A phenylalanine on a strand, flanked by lysines and arginines, offers a binder an oily foothold in a positively charged part of the Peptostreptococcaceae RNA 2',3'-cyclic phosphodiesterase. The partner here is a 75-residue helical minibinder. All structures and changes in binding are computed, and none has been checked by measurement.

Target sequence: MRLFIGIYPPKEIIEYIYNIEEYLISKGIIGNYTKKENIHLTLKFLGETEEYKLSDIKKILNNYKKLNIHLKIDKISYFKRNNQAILWIGLSGDIEKLTTNVINLNDDLLKLGFQKETKKFKPHITIARKVKLDNLSLRIINNIQMKGLNFKINEINLIKSTLTKKGPIYETLY

Starting binder: QEEEDESEESEDYLQALLESGDEDANEKLAKFKAAVKSLPEAEAKEEIKKELNFEGDEEEFEAYFRLAKRYAGLQ

Predicted complex (target, then binder):
């Protein structure tokens, strides 16, 4: 099964992010926009994982159910490769605390055979993929003023991703 | 140093793409898995470059291959 560990923002944050997606669509910025129900923050992607590992993963996640981490919607940015980009929402606030928890999570999961990330953790919420960035699109994106909305994270979840013709379907397993 | 930054952003893009679960990414990962299971590694890499119409240099392809192998559950 395809698994990741992640966070769903509260409803008001999801609505705000989705309104940004609708705004970008209305401005003619074409791409594969994240479905409202799929808006999330990924902490660690586990990939295809054997079912027998689920019990041990859940035991590890019990240590991550009282986090009390405060985050803030900070910016809109992108990862670019060739003529395509992935647009994402950046986060601020308790980033050092979040990063420490991700490091600890990686260390715990290594005991189950999940390789540690070698790259710096870059917290982000993907809003669109396969976006062609031109000067007009960049100007529109750079002129978006973020409200700086805050939210709290108490726990992180184990999420199953089922790949379909209409995109992924996410199911919270723990 | 600027070249390293572009390579890092490109790898971030590839990783985010593999994590996305888009229909296109799903089909490519299935083709990737089939090639790795049926061919020796060197031949699998050439088949994957061809099947996916991979756009990038050898360094980018090796990063893609490593990441996709992990996400396909192949180790």
């Amino acid at each position: 099964m395809r698994l990741f560990i992640g966070i769903y923002p509260p409803k008001e944050i999801i609505e705000y992010i989705y309104n940004i997606e609708e705004y970008l669509i209305s401005k003619g910025i074409i791409g594969n926009y994240t479905k409202k129900e799929n808006i999330h923050l990924t902490l660690k992607f586990l990939g295809e994982t054997e079912e027998y590992k689920l019990s041990d993963i859940k035991k590890i996640l019990n240590n991550y159910k009282k986090l009390n981490i405060h985050l803030k919607i900070d910016k809109i940015s992108y990862f670019k490769r060739n003529n395509q980009a992935i647009l994402w929402i950046g986060l601020s606030g308790d980033i050092e605390k979040l990063t420490t928890n991700v490091i600890n999570l990686n260390d715990d999961l290594l005991k189950l055979g999940f390789q540690k990330e070698t790259k710096k953790f870059k917290p982000h919420i993907t809003i669109a993929r396969k976006v062609k960035l031109d000067n007009l699109s960049l100007r529109i994106i750079n002129n978006i003023q973020m409200k700086g909305l805050n939210f709290k994270i108490n726990e992180i979840n184990l999420i199953k991703s089922t790949l379909t013709k209409k995109g992924p379907i996410y199911e919270t397993l723990y | 140093q600027e070249e390293e930054d572009e390579s890092e952003e490109s790898e971030d893009y590839l990783q985010a793409l593999l994590e996305s679960g888009d229909e296109d990414a799903n089909e490519k990962l299935a083709k990737f898995k089939a090639a790795v299971k049926s061919l020796p590694e060197a031949e699998a890499k050439e088949e994957i470059k061809k099947e996916l119409n991979f756009e990038g240099d050898e360094e980018e392809f090796e990063a893609y291959f490593r990441l996709a192998k992990r996400y396909a559950g192949l180790q």

That phenylalanine is the target's Phe79, and the binder's first helix lies across it. Every swap is made in the binder, and each design is compared with the current lead, initially the starting sequence.

Glu41Asp shortens a third-helix side chain that has no steady target contact. The prediction is a better binder, and it becomes the lead. Asp41 makes no steady contact either, but the pose shifts, bringing binder Ala16 against target Phe79 and binder Leu17 against target Ile86. Any benefit is presumably indirect.

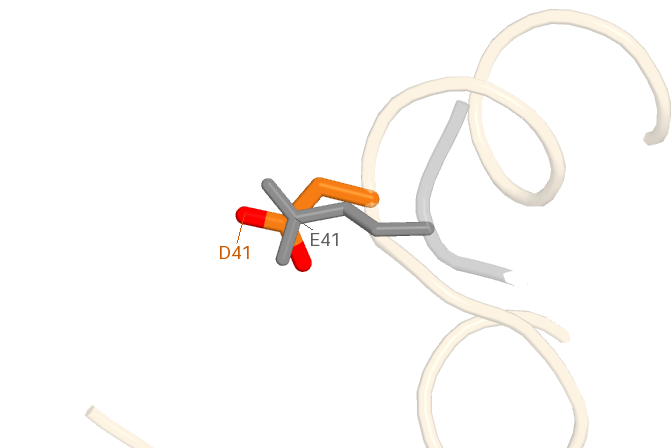
Glu41Asp, with the old binder overlaid on the new pose, the old side chain gray and the new orange; target residues, blue in these close-ups, are too distant to appear. These views use one predicted model apiece and draw its polar contacts as dashes; the text goes by what most predictions agree on, which may be fewer bonds.

In Ser10Leu/Leu18Ile/Glu23Pro, the original serine hydrogen-bonds to target Arg81, the leucine rests on Phe45, and the glutamate grazes Leu163, Thr164 and Lys165. The predicted effect on binding is positive, and all three swaps are kept. Leu10 lies against Arg81, Ile18 retains Phe45, and Pro23 only skims the surface. Leucine may suit arginine's hydrocarbon stem, though no swap can be credited alone.

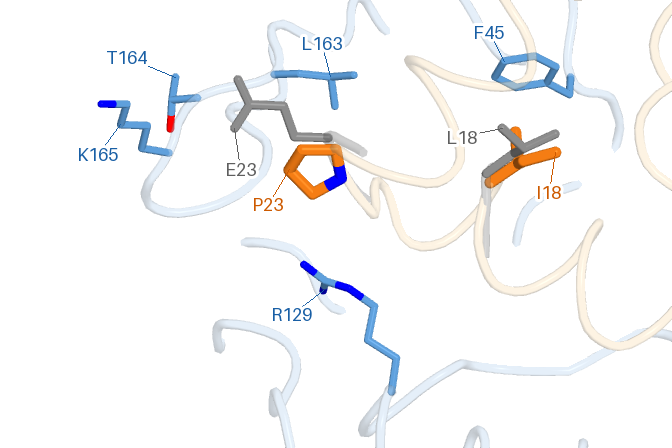
Glu23Pro and Leu18Ile with target Phe45, Arg129, Leu163, Thr164 and Lys165.

Glu19Ser/Ser20Glu/Asn26Gln alters residues touching target Thr42, Thr126, and Arg2 and Leu163, respectively. Predicted binding drops sharply, and the lead stands. No reliable pose emerges, so crowding by the longer side chains at 20 and 26 is only a guess.

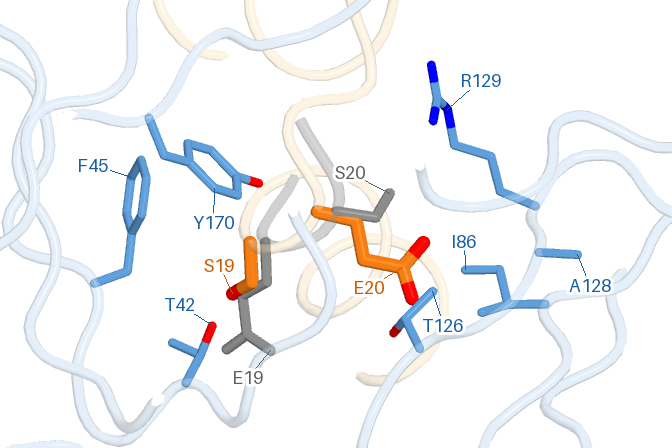
Ser20Glu and Glu19Ser overlaid on the lead's pose, near target Thr42, Phe45, Thr126 and Arg129.

Asp12, in the first helix, touches target Phe79 and forms salt bridges with Lys119 and Lys122. If you make Asp12Tyr, binding is predicted to go up, giving a new lead. Tyrosine packs against all three residues and hydrogen-bonds to the backbone of target Lys120. A broad ring with a polar tip apparently serves this spot better than a negative charge.

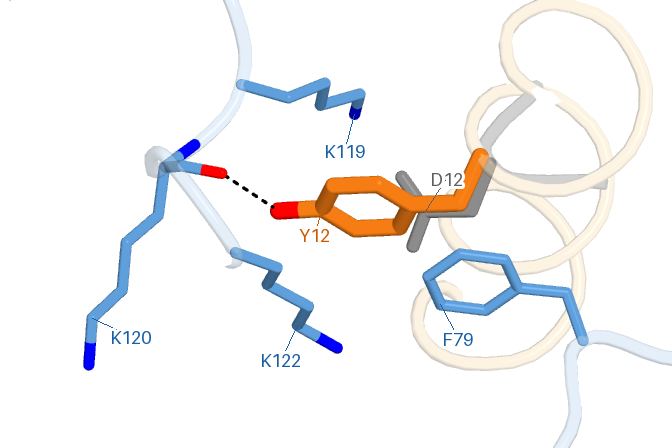
Asp12Tyr with target Phe79, Lys119, Lys120 and Lys122.

Glu9Asp/Glu60Tyr/Gln75Leu replaces a hydrogen-bond partner of the target's Lys80 backbone and residues that brush Arg81 and Gln115. The design is predicted to weaken binding greatly and is dropped. Asp9 now pairs with target Lys122, Tyr60 leans on Arg81, and Leu75 stays peripheral. These plausible contacts do not explain the loss.

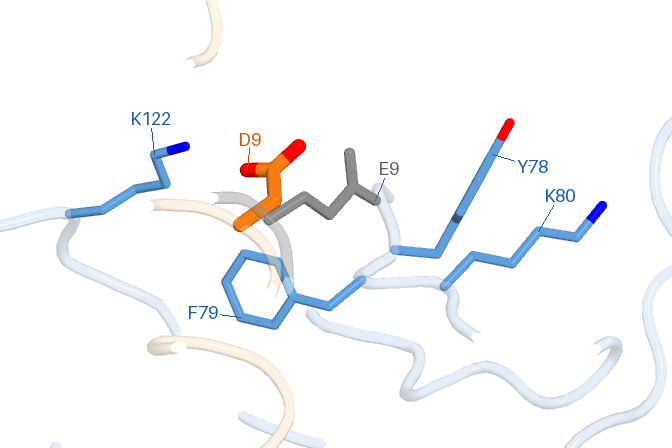
Glu9Asp with target Tyr78, Phe79, Lys80 and Lys122.

Glu2Asp trims an N-terminal residue with no lasting target contact. Engagement likely remains steady, so the lead is unchanged. Asp2 also stays clear, and preserving the charge probably makes this a mild swap.

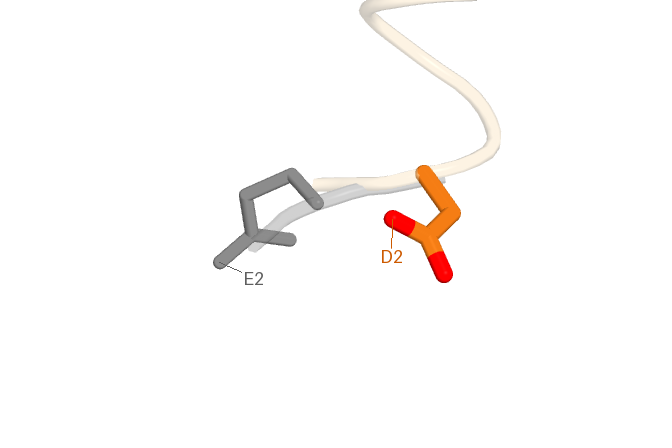
Glu2Asp, with no target residue near enough to draw.

Asp5Ser changes another unengaged residue in that tail. The prediction is a much worse binder, and it is set aside. Ser5 gains no contact, and binder Glu8 leaves target Lys119, but that also happens with Glu2Asp. Losing negative charge near a basic surface might matter, though the contacts give no answer.

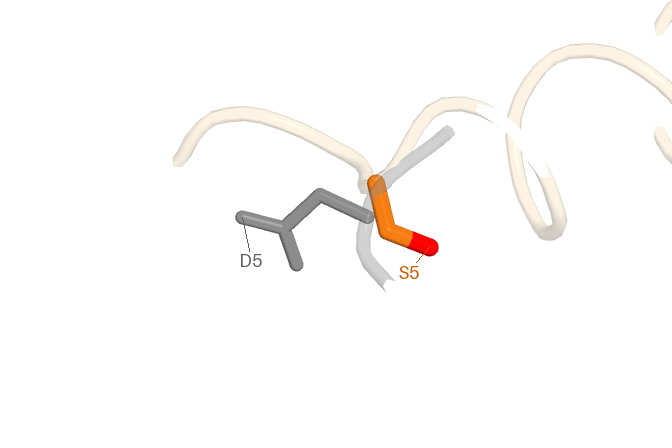
Asp5Ser, with no target residue near enough to draw.

Gly21Trp/Asp22Tyr/Asp57Arg changes a loop glycine lying near target Arg2, Arg129, Leu163 and Pro168, an aspartate paired with Arg129 and Lys130, and another paired with Arg81. The predicted effect is strongly negative, and the lead holds. There is no dependable pose. Added bulk in the turn, lost salt bridges and an arginine facing an arginine could each contribute.

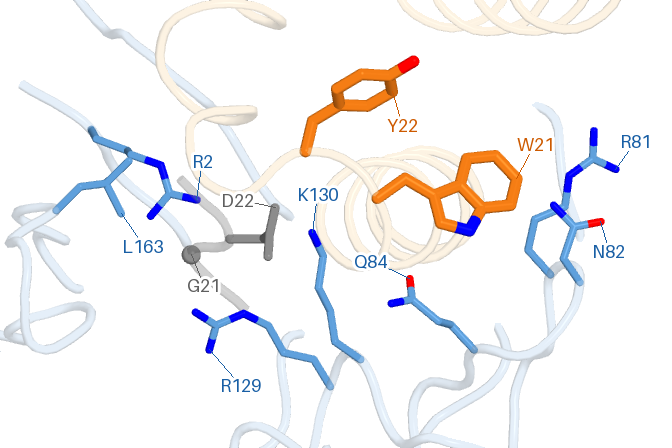
Gly21Trp and Asp22Tyr overlaid on the lead's pose, near target Arg2, Arg129, Lys130 and Leu163.

In Glu8Val/Glu60Lys/Gln75Phe, the old residues rest on target Lys119, graze Arg81 and graze Gln115, respectively. Modelled binding falls steeply, and the swaps are discarded. The binder cannot be placed with confidence. Removing two acids and adding a lysine may be a poor match for this positive surface.

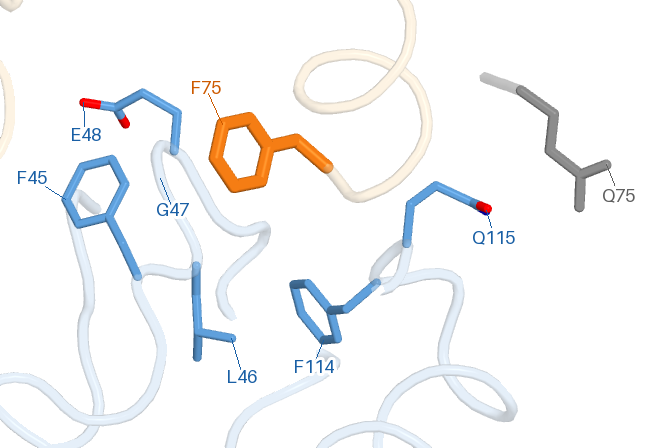
Gln75Phe overlaid on the lead's pose, near target Phe45, Phe114 and Gln115.

Asn26, in the second helix, hydrogen-bonds to target Arg2 and touches Leu163, while the terminal Gln75 skims Gln115. If you make Asn26Gln/Gln75Thr, predicted binding goes far down, leaving the lead in place. Gln26 touches both of asparagine's partners but loses the hydrogen bond, and Thr75 has no steady contact. Both designs carrying Asn26Gln fare badly, suggesting that amide length matters, although neither isolates it.

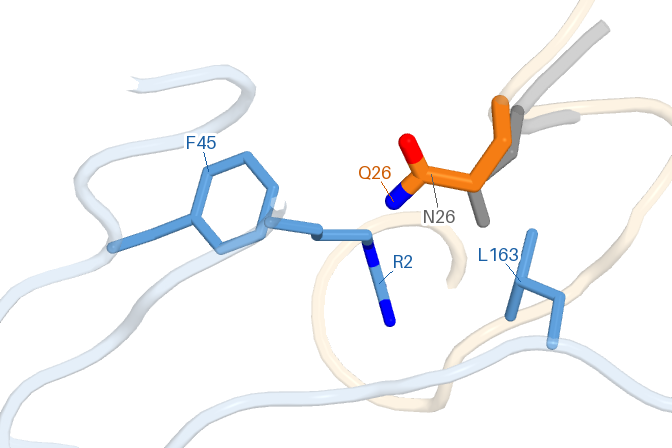
Asn26Gln with target Arg2, Phe45 and Leu163.

Tyr13His replaces a first-helix ring nestled among target Phe79, Lys80, Arg81, Ala85 and Ile86. It is predicted to weaken binding and is not kept. Histidine hydrogen-bonds to the Phe79 backbone but no longer packs against Phe79 or Lys80. The smaller, more polar ring probably covers this patch less well.

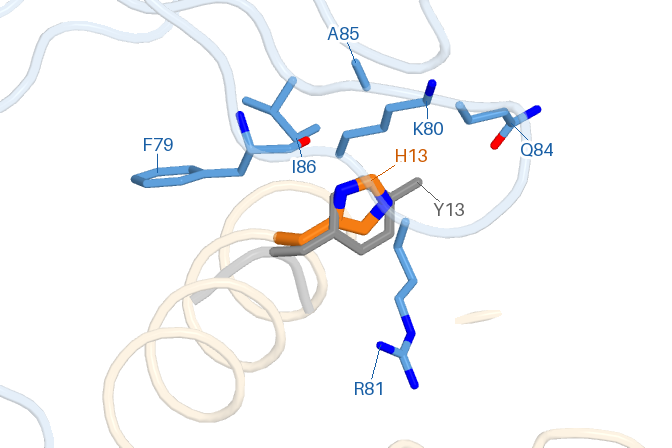
Tyr13His with target Phe79, Lys80, Arg81, Ala85 and Ile86.

Glu9Gln neutralizes the residue bonded to the target's Lys80 backbone. Engagement likely stays about level, and the lead remains. Gln9 only brushes target Tyr78, Phe79 and Lys80, while binder Glu4 picks up Lys122. The hydrogen bond seems dispensable, so its loss alone is unlikely to explain the design containing Glu9Asp.

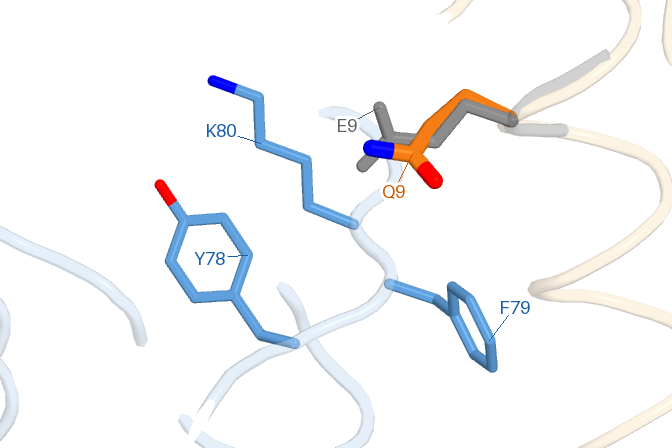
Glu9Gln with target Tyr78, Phe79 and Lys80.

Glu8Gln neutralizes the neighboring residue, which rests on target Lys119. The prediction is essentially no change in binding, and Glu8 stays. Gln8 makes no steady contact, suggesting that this contact contributes little and that not every acid is needed.

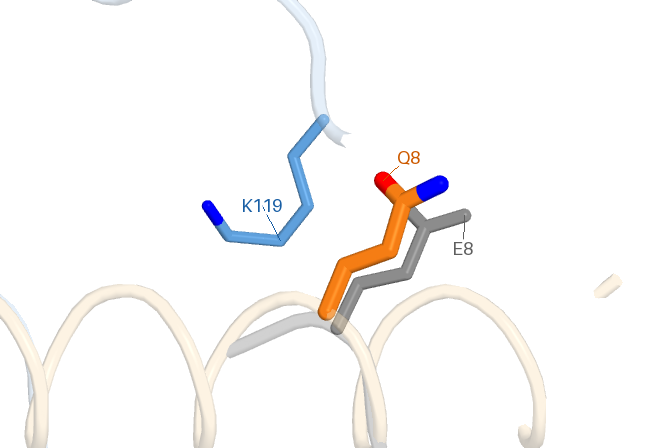
Glu8Gln with target Lys119.

Glu11Gly/Tyr13Trp/Gly73Arg alters a contact with target Lys119, the ring between Phe79 and Ile86, and a glycine whose backbone bonds to Gln115. The predicted effect is severely negative, and the lead is retained. No trustworthy pose is found. Glycine may loosen the helix, tryptophan may be too large, or arginine may disturb the C-terminal loop.

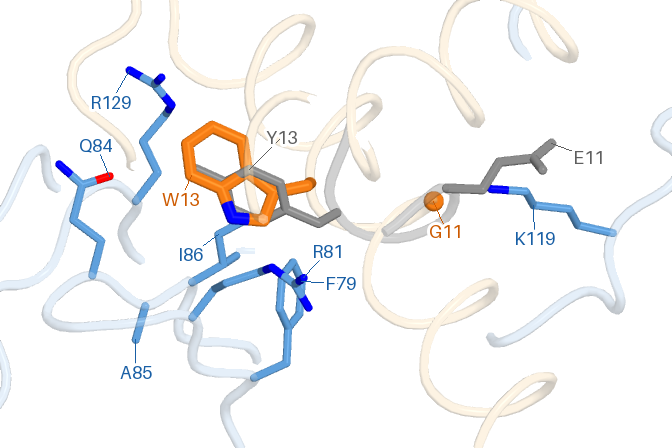
Tyr13Trp and Glu11Gly overlaid on the lead's pose, near target Phe79, Arg81, Ile86 and Lys119.

Glu4Leu/Ser20Gly changes a tail residue without steady contact and a serine that skims target Thr126, Arg129, Pro168 and Tyr170. Predicted binding goes up, and this design takes the lead. Leu4 settles on target Phe79 and Lys122, Gly20 remains close to Arg129 and Pro168, and binder Glu8 gains a salt bridge and a hydrogen bond with target Lys120. Extra nonpolar cover on Phe79 or more room at the helix end could be responsible.

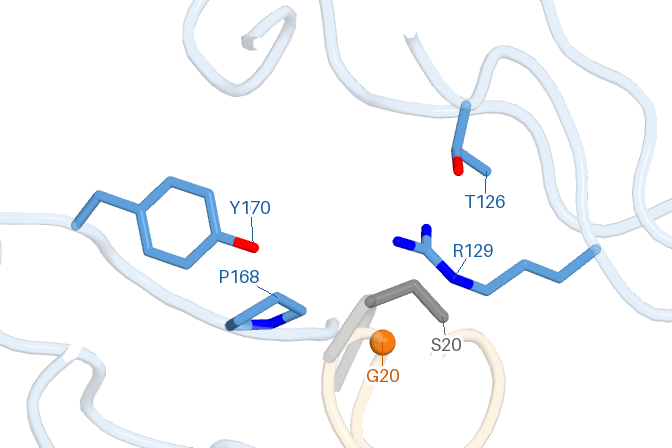
Ser20Gly with target Thr126, Arg129, Pro168 and Tyr170.

Tyr12 now touches target Phe79, Lys119, Lys122 and His124 and bonds to the backbones of Lys120 and Lys122, whereas binder Asp24 and Leu52 have no steady contact. If you make Tyr12Met/Asp24Glu/Leu52Tyr, binding is expected to fall heavily, so the lead stays. Methionine keeps much of the packing but loses His124 and the hydrogen bonds, while the other new residues remain unengaged. The pose shifts, and binder Glu8 releases target Lys120. Losing tyrosine is a likely cause, though it is not tested alone.

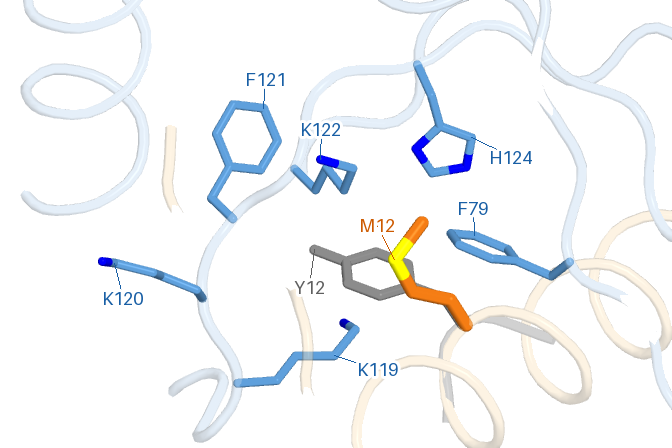
Tyr12Met with target Phe79, Lys119, Lys120, Lys122 and His124.

The best design is therefore Glu4Leu/Ser10Leu/Asp12Tyr/Leu18Ile/Ser20Gly/Glu23Pro/Glu41Asp. It is predicted to bind far better than the start, with a confidently modelled interface.

Final binder: QEELDESEELEYYLQALIEGGDPDANEKLAKFKAAVKSLPDAEAKEEIKKELNFEGDEEEFEAYFRLAKRYAGLQ

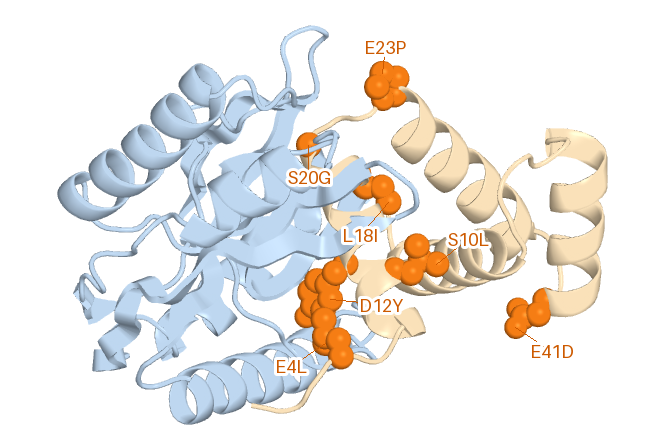
The final complex, with the target pale blue, the binder pale orange and the changed side chains as orange spheres.

Against this target, the predictions favor a helix that covers Phe79 with tyrosines at binder positions 12 and 13, one reaching the backbone of the target's lysine-rich loop and the other spanning toward Ile86. Nonpolar binder residues surround them: Leu4 on Phe79, Leu10 on Arg81, Ala16 and Leu17 on Ile86, and Ile18 on Phe45. The favored design also keeps small residues at 20 and 21, Asn26 for target Arg2, and acids at 22, 57 and 59 for target Lys130 and Arg81, although these are not tested singly. The predictions argue against histidine at 13 and serine at 5 and, less certainly, against bulk in the turn after the first helix or new positive charges facing this basic surface.